# Designing a minibinder against a Cytophagia CdiI protein

A tyrosine on a loop, next to a glutamate, marks this site on a CdiI immunity protein domain-containing protein from Cytophagia. A 73-residue helical minibinder lies across that loop and the nearby helices.

Target sequence: MNNSFDNLRVVFNIFSEEYDLTLDQNLGSLELSIKEGYIDELQLKKEIKQALEDPEFQWLDFAIENRLIVYNKANYNNESIKQYFLSLICEFLKVD

Starting binder: PSKLSKRLIEIEEELKNEPPSEEIEKAEKLVEKALSLPDDEEGIKKAKMVVKIAAIIVENIPPLRRKIKDALQ

The two are predicted to dock like this:
Amino acid sequence: MNNSFDNLRVVFNIFSEEYDLTLDQNLGSLELSIKEGYIDELQLKKEIKQALEDPEFQWLDFAIENRLIVYNKANYNNESIKQYFLSLICEFLKVD
Amino acid sequence: PSKLSKRLIEIEEELKNEPPSEEIEKAEKLVEKALSLPDDEEGIKKAKMVVKIAAIIVENIPPLRRKIKDALQ
């Protein structure tokens, strides 16, 4: 029913290429956002699972909308964005 | 004060001039937290992590978002 992906949008913004911050800093911002309640961790994991399981999820459009990708948009497609996103949060996902 | 701290003071003043809202209050607290951190290399790294959250919270206020993003450069 609710397909807003509110938490995933925040995560994409955290890892936006617009900022000149390291992966460790962005992971730190993610952890702080969860700790302070700006991201609901349980709901975020549900949103990630839903996006991964939905063959119609528009990874590229979502990444552009939420500024994960700002430059050279033509170089990407849904599969490449999905794999890039997974590479950014793989350590976070392992903490299951 | 550091370059980041000077920029954050300006952003704090701009946040005070915005109409009150939940987003503005959250961003103001995050900027205040960032200003409380030491002005050394590690403190600046942590402050940028905190300030980035403020930029995300005010995503729908482009002038503030842009000013915060520029401060993170």
């Amino acid at each position: 029913m609710n397909n807003s992906f509110d938490n995933l949008r925040v995560v994409f913004n955290i890892f936006s290429e617009e900022y000149d911050l390291t992966l460790d800093q962005n992971l730190g911002s993610l952890e702080l956002s969860i700790k302070e309640g700006y991201i609901d961790e349980l709901q975020l994991k549900k949103e990630i699972k839903q996006a991964l399981e939905d063959p119609e999820f528009q990874w590229l459009d979502f990444a552009i909308e939420n500024r994960l990708i700002v430059y050279n948009k033509a170089n990407y497609n849904n599969e490449s964005i999905k794999q890039y996103f997974l590479s950014l949060i793989c350590e976070f996902l392992k903490v299951d | 004060p550091s370059k980041l701290s000077k920029r954050l003071i300006e952003i704090e003043e701009e946040l005070k001039n915005e109409p009150p809202s939940e987003e503005i209050e959250k961003a103001e607290k995050l900027v205040e937290k960032a200003l409380s951190l030491p002005d050394d290399e590690e403190g600046i790294k942590k402050a940028k992590m905190v300030v980035k959250i403020a930029a995300i919270i005010v995503e729908n206020i482009p002038p503030l978002r842009r000013k915060i993003k520029d401060a993170l450069q």

All structures and binding effects here are computed predictions, not experimental findings. Each trial alters the binder's best design so far, initially the starting one, and is compared with it.

## The helical face and its flanking loops

Q: Binder Lys26 rests on target Tyr38, and binder Met49 on target Gln25 and Gly28. What does K26M/M49T do?

A: The variant is a poorer predicted binder and is dropped. Met26 still meets Tyr38, while Thr49 touches Gly28 and Ser29 but misses Gln25. Shorter reach may matter, though neither replacement is tested alone.

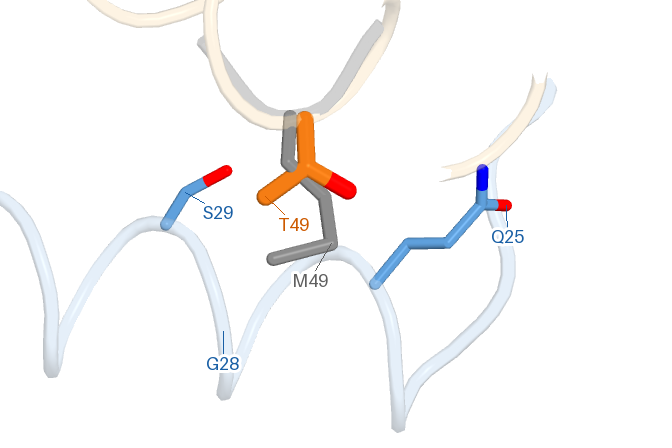
M49T near target Gln25, Gly28 and Ser29, with the old side chain gray, the new one orange and target residues blue. Only one of the repeated predictions is pictured each time, with dashes for its possible hydrogen bonds; some don't hold up in repeat predictions, and the text doesn't count them.

Q: Binder Lys48 touches target Leu21. Binder Lys52 sits among target Ile14, Tyr19 and Leu21, hydrogen-bonding to Asn26 and the Ile14 backbone. How does K48E/K52R fare?

A: By the model, it is far less likely to bind, and it is discarded. No reliable pose emerges. Arginine may crowd the site, or glutamate may suit this acidic target badly.

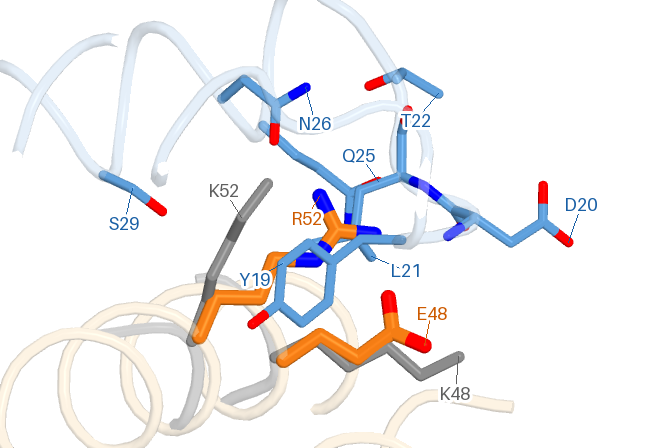
K48E/K52R laid onto the earlier pose, near target Tyr19, Leu21 and Asn26.

Q: Binder Arg65 forms a salt bridge with target Glu18 but presses against the like-charged target Arg67. What follows from R65K?

A: This is a better predicted binder and becomes the best design so far. Lys65 keeps the bridge and stays near Arg67 without pressing on it, while binder Lys69 also bridges to Glu18. The smaller charged group probably fits more comfortably.

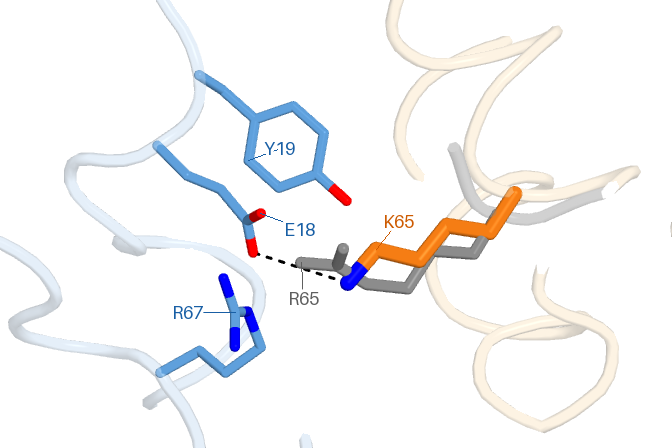
R65K beside target Glu18, Tyr19 and Arg67.

Q: Glu59, on a binder loop, grazes target Asn13 and Arg67. What comes of E59D?

A: The model makes it less likely to bind, so Glu59 stays. Asp59 only brushes Asn13, and the binder loses Ala55's contact with target Tyr19 and Lys65's bridge to target Glu18. The shorter side chain may shift the loop.

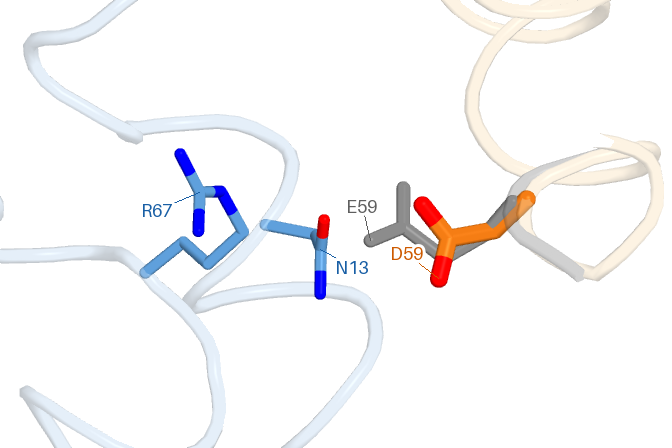
E59D near target Asn13 and Arg67.

## Along the binder's third helix

Q: Binder Lys48 lies against target Leu21, and binder Ile57 against target Tyr38. What is the effect of K48T/I57Y?

A: A far poorer predicted binder results and is set aside. With no dependable pose, contacts cannot explain why. Threonine may fall short of Leu21, or tyrosine may be too bulky.

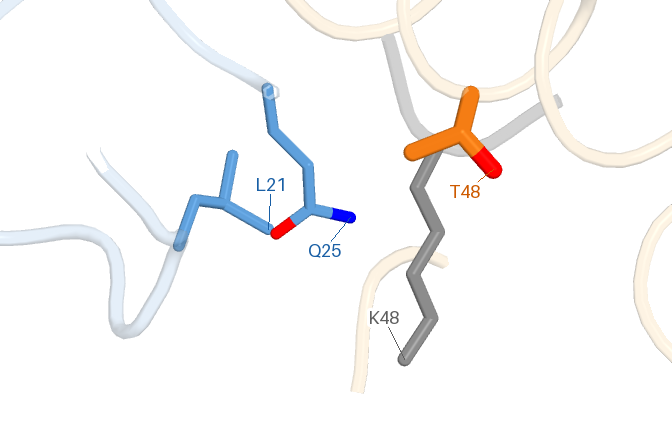
K48T near target Leu21 and Gln25.

Q: Binder Lys52 lies between target Ile14, Tyr19 and Leu21, while binder Ile53 touches target Ser29, Leu32 and Tyr38. How does K52H/I53L compare?

A: The pair is more likely to bind, by the model, and is carried forward. His52 keeps those neighbours and the Ile14 backbone bond, and hydrogen-bonds to target Ser29 instead of Asn26. Leu53 meets target Leu32 and Ser33. A compact polar ring may suit this partly greasy pocket, but the credit cannot be divided.

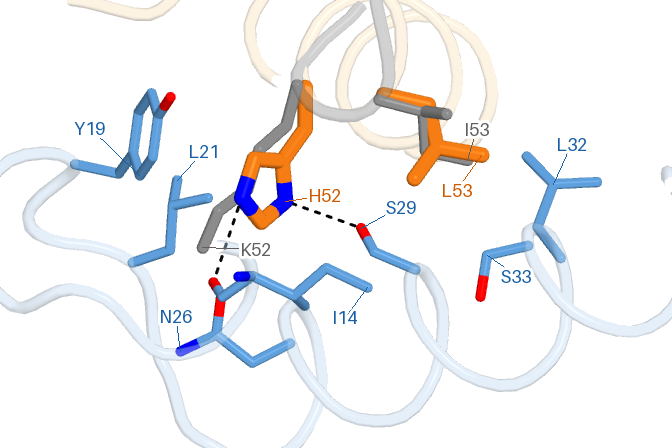
K52H/I53L among target Ile14, Tyr19, Leu21, Ser29, Leu32 and Ser33.

Q: Binder Lys45 now has no steady contact with the target. What does K45Y bring?

A: It gives a better predicted binder, which is kept. Tyr45 hydrogen-bonds to target Thr22, lies against target Gln25 and bonds to it through backbone. Binder Lys48 and Met49 regain contacts, though some elsewhere lapse. The rigid ring plausibly steadies this end of the helix.

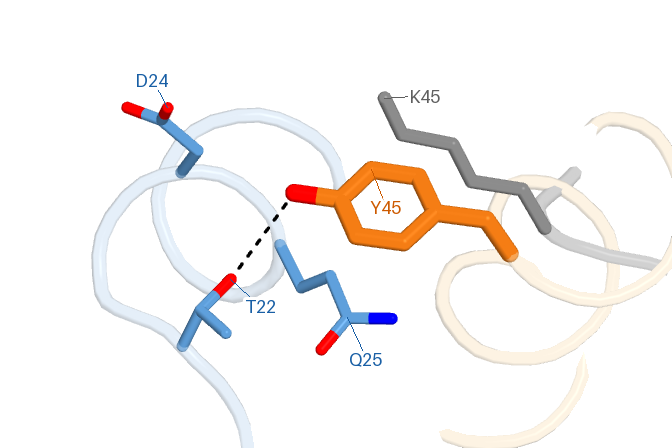
K45Y beside target Thr22, Asp24 and Gln25.

Q: Binder Ile56 nestles against target Asn13, Ile14 and Tyr19. What happens with I56N?

A: The design is less likely to bind, by the model, and Ile56 remains. Asn56 hydrogen-bonds to Asn13 but gives up the packing, and the polar bond apparently cannot repay that loss.

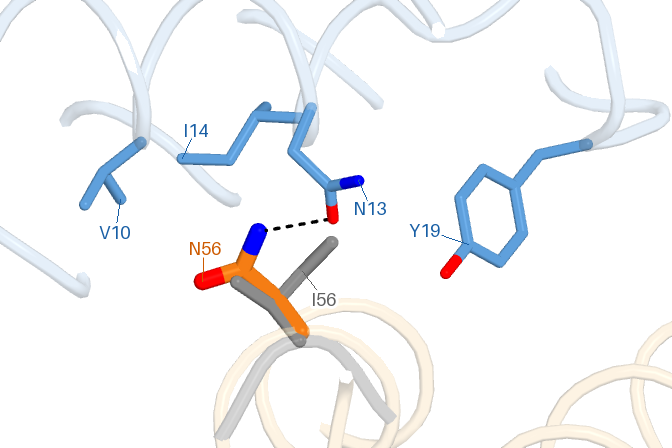
I56N near target Val10, Asn13, Ile14 and Tyr19.

Q: Starting again from binder Ile56, with the same neighbours, what does I56F do?

A: It makes a far poorer predicted binder and is not retained. Phe56 touches target Val10 and Asn13 but leaves Ile14 and Tyr19. Both replacements lose these partners, suggesting that shape matters alongside hydrophobicity.

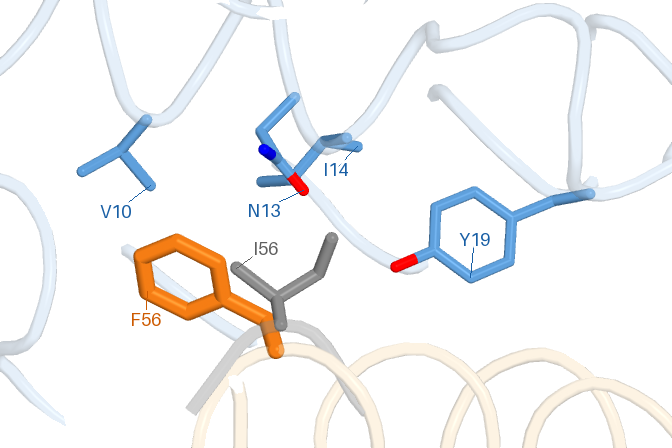
I56F near target Val10, Asn13, Ile14 and Tyr19.

## Around target Tyr38 and Leu32

Q: Binder Lys26 contacts target Tyr38, and binder Met49 covers target Gln25 and Gly28. Where does K26W/M49T lead?

A: By the model, this variant is much less likely to bind, so it is dropped. Trp26 still touches Tyr38, Thr49 again misses Gln25, and binder Tyr45, Lys48 and Leu53 lose contacts. M49T is a suspect in both pairings, but never isolated.

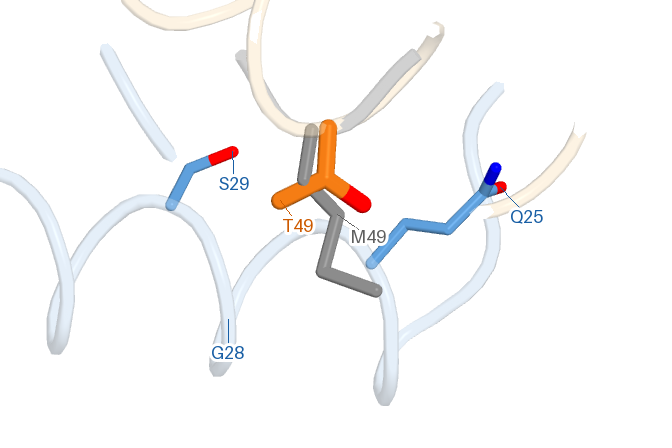
M49T beside target Gln25, Gly28 and Ser29.

Q: Binder Lys26 leans on target Tyr38, while binder Lys33 only skims target Leu32. How does K26D/K33M turn out?

A: It is a better predicted binder, and both replacements stay. Asp26 maintains contact with Tyr38, and Met33 settles onto Leu32. Methionine is a natural partner for leucine, although either change could account for the gain.

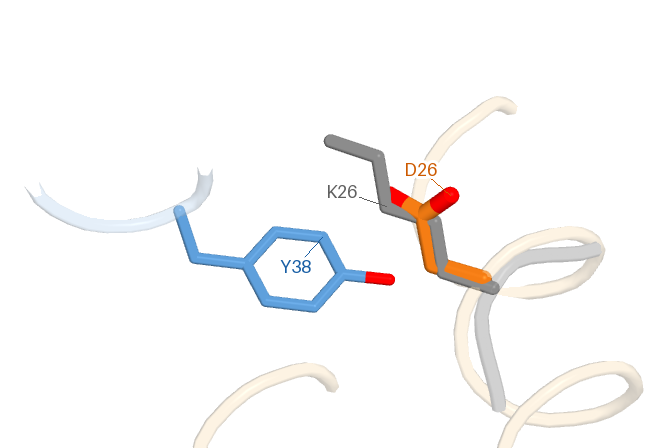
K26D beside target Tyr38.

## Around target Glu18 and Tyr19

Q: Binder Glu59 now sits near the like-charged target Glu18. What does reversing its charge with E59R do?

A: The variant is about as likely to bind, by the model, and Glu59 is retained. Arg59 rests on target Asn13 without bridging to Glu18. The repulsion it removes was probably minor.

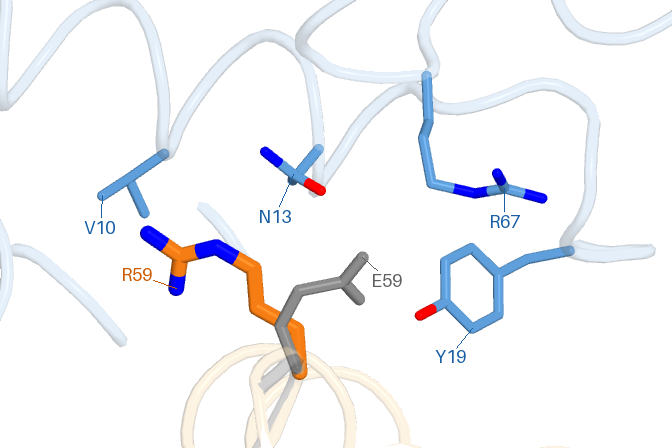
E59R near target Val10, Asn13, Tyr19 and Arg67.

Q: Binder His52 hydrogen-bonds to target Ser29 and the Ile14 backbone, and binder Glu59 remains near target Glu18. What about H52Y/E59Q?

A: The result is a much poorer predicted binder, which is discarded. Tyr52 bonds to the target's Asn13 and Ile14 backbone but loses Asn26 and Ser29, while Gln59 scarcely reaches Asn13. Binder Lys48, Ala55 and Lys69 also lose contacts. The larger ring may wedge the surfaces apart, though Gln59 could contribute.

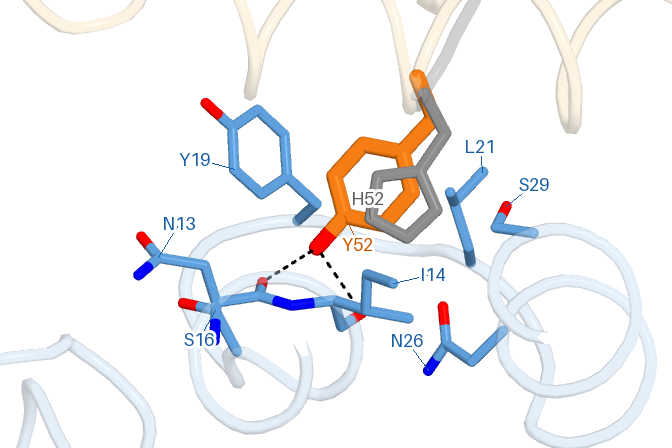
H52Y among target Asn13, Ile14, Tyr19, Leu21, Asn26 and Ser29.

Q: Binder Lys69 touches target Tyr19 and forms a salt bridge with target Glu18. What does K69E change?

A: The model finds it less likely to bind, so Lys69 stays. Glu69 touches and hydrogen-bonds to Tyr19, but the bridge is gone. Placing one acid near another probably costs more than the new bond returns.

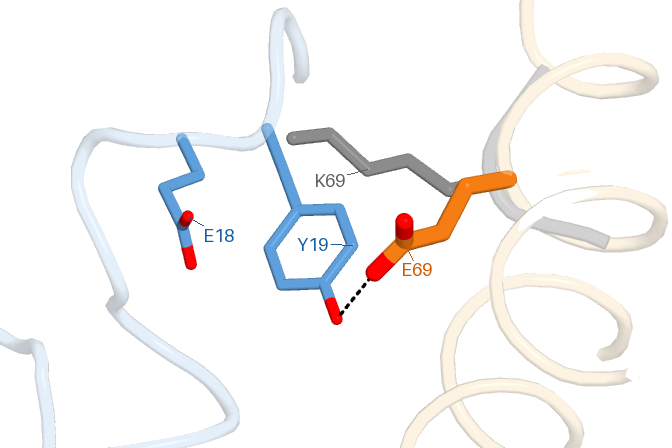
K69E beside target Glu18 and Tyr19.

Q: Binder Leu72 lies against target Tyr19. How does L72A fare?

A: It is a far poorer predicted binder and is not kept. The model finds no trustworthy pose. Alanine is presumably too short to cover the tyrosine ring.

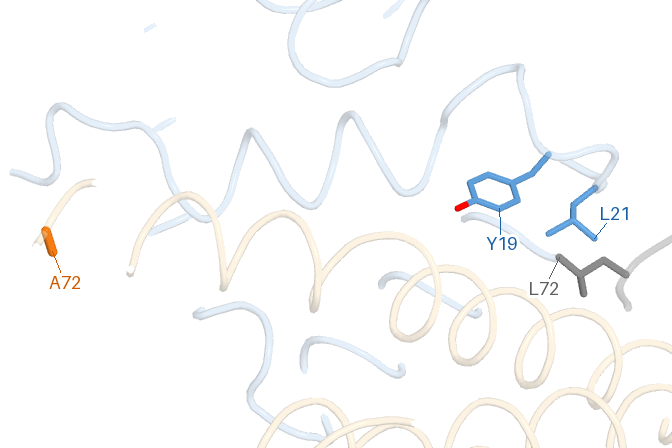
L72A laid onto the earlier pose, near target Tyr19 and Leu21.

## The binder's second helix

Q: Binder Asp26 sits against target Tyr38. What follows from D26V?

A: The design is far less likely to bind, by the model, and Asp26 remains. Val26 still touches Tyr38, but binder Lys29 loses its salt bridge to target Glu36, Met33 leaves target Leu32, and Tyr45 loses its bond to target Thr22. Valine, a weak helix former, may disturb the binder's seating, though the local contact explains little.

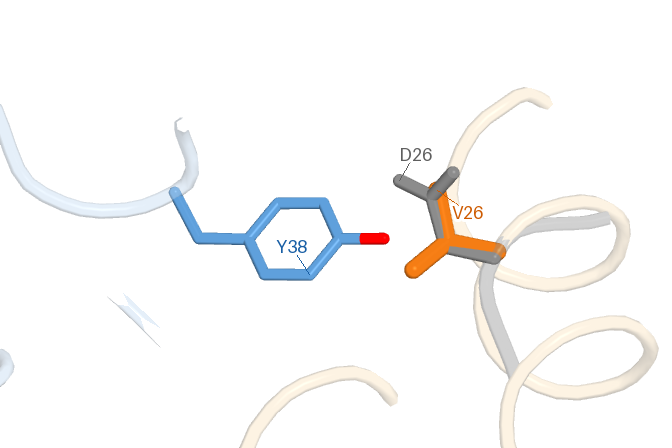
D26V beside target Tyr38.

## The whole interface

The best design overall carries K26D/K33M/K45Y/K52H/I53L/R65K. It is a far better predicted binder than the start, with a confidently modelled interface.

Final binder: PSKLSKRLIEIEEELKNEPPSEEIEDAEKLVEMALSLPDDEEGIYKAKMVVHLAAIIVENIPPLKRKIKDALQ

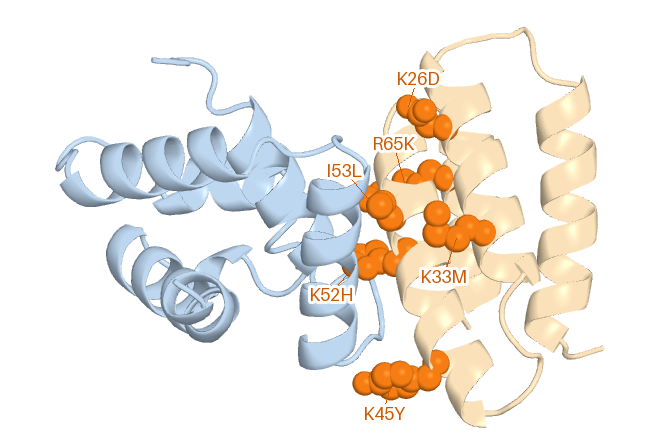
The final complex, with the target pale blue, the binder pale orange and side chains that differ from the start as orange spheres.

The predictions favor aliphatic cover around target Tyr19, from binder Leu72 and from Ile56, which also meets target Ile14. They favor lysines at binder positions 65 and 69 facing target Glu18, and Tyr45 against target Thr22 and Gln25.

With less certainty, because these were changed in pairs, they favor binder His52 between target Ile14 and Ser29, Met33 and Leu53 on target Leu32, and long side chains at 48 and 49. Binder Asp26 suits the spot beside target Tyr38, and position 59 accepts glutamate or arginine.

They disfavor alanine at binder position 72, asparagine or phenylalanine at 56, glutamate at 69, aspartate at 59 and valine at 26. Arginine or tyrosine at 52, threonine at 48 or 49, and tyrosine at 57 also warrant caution, having appeared only in pairs that are poorer predicted binders.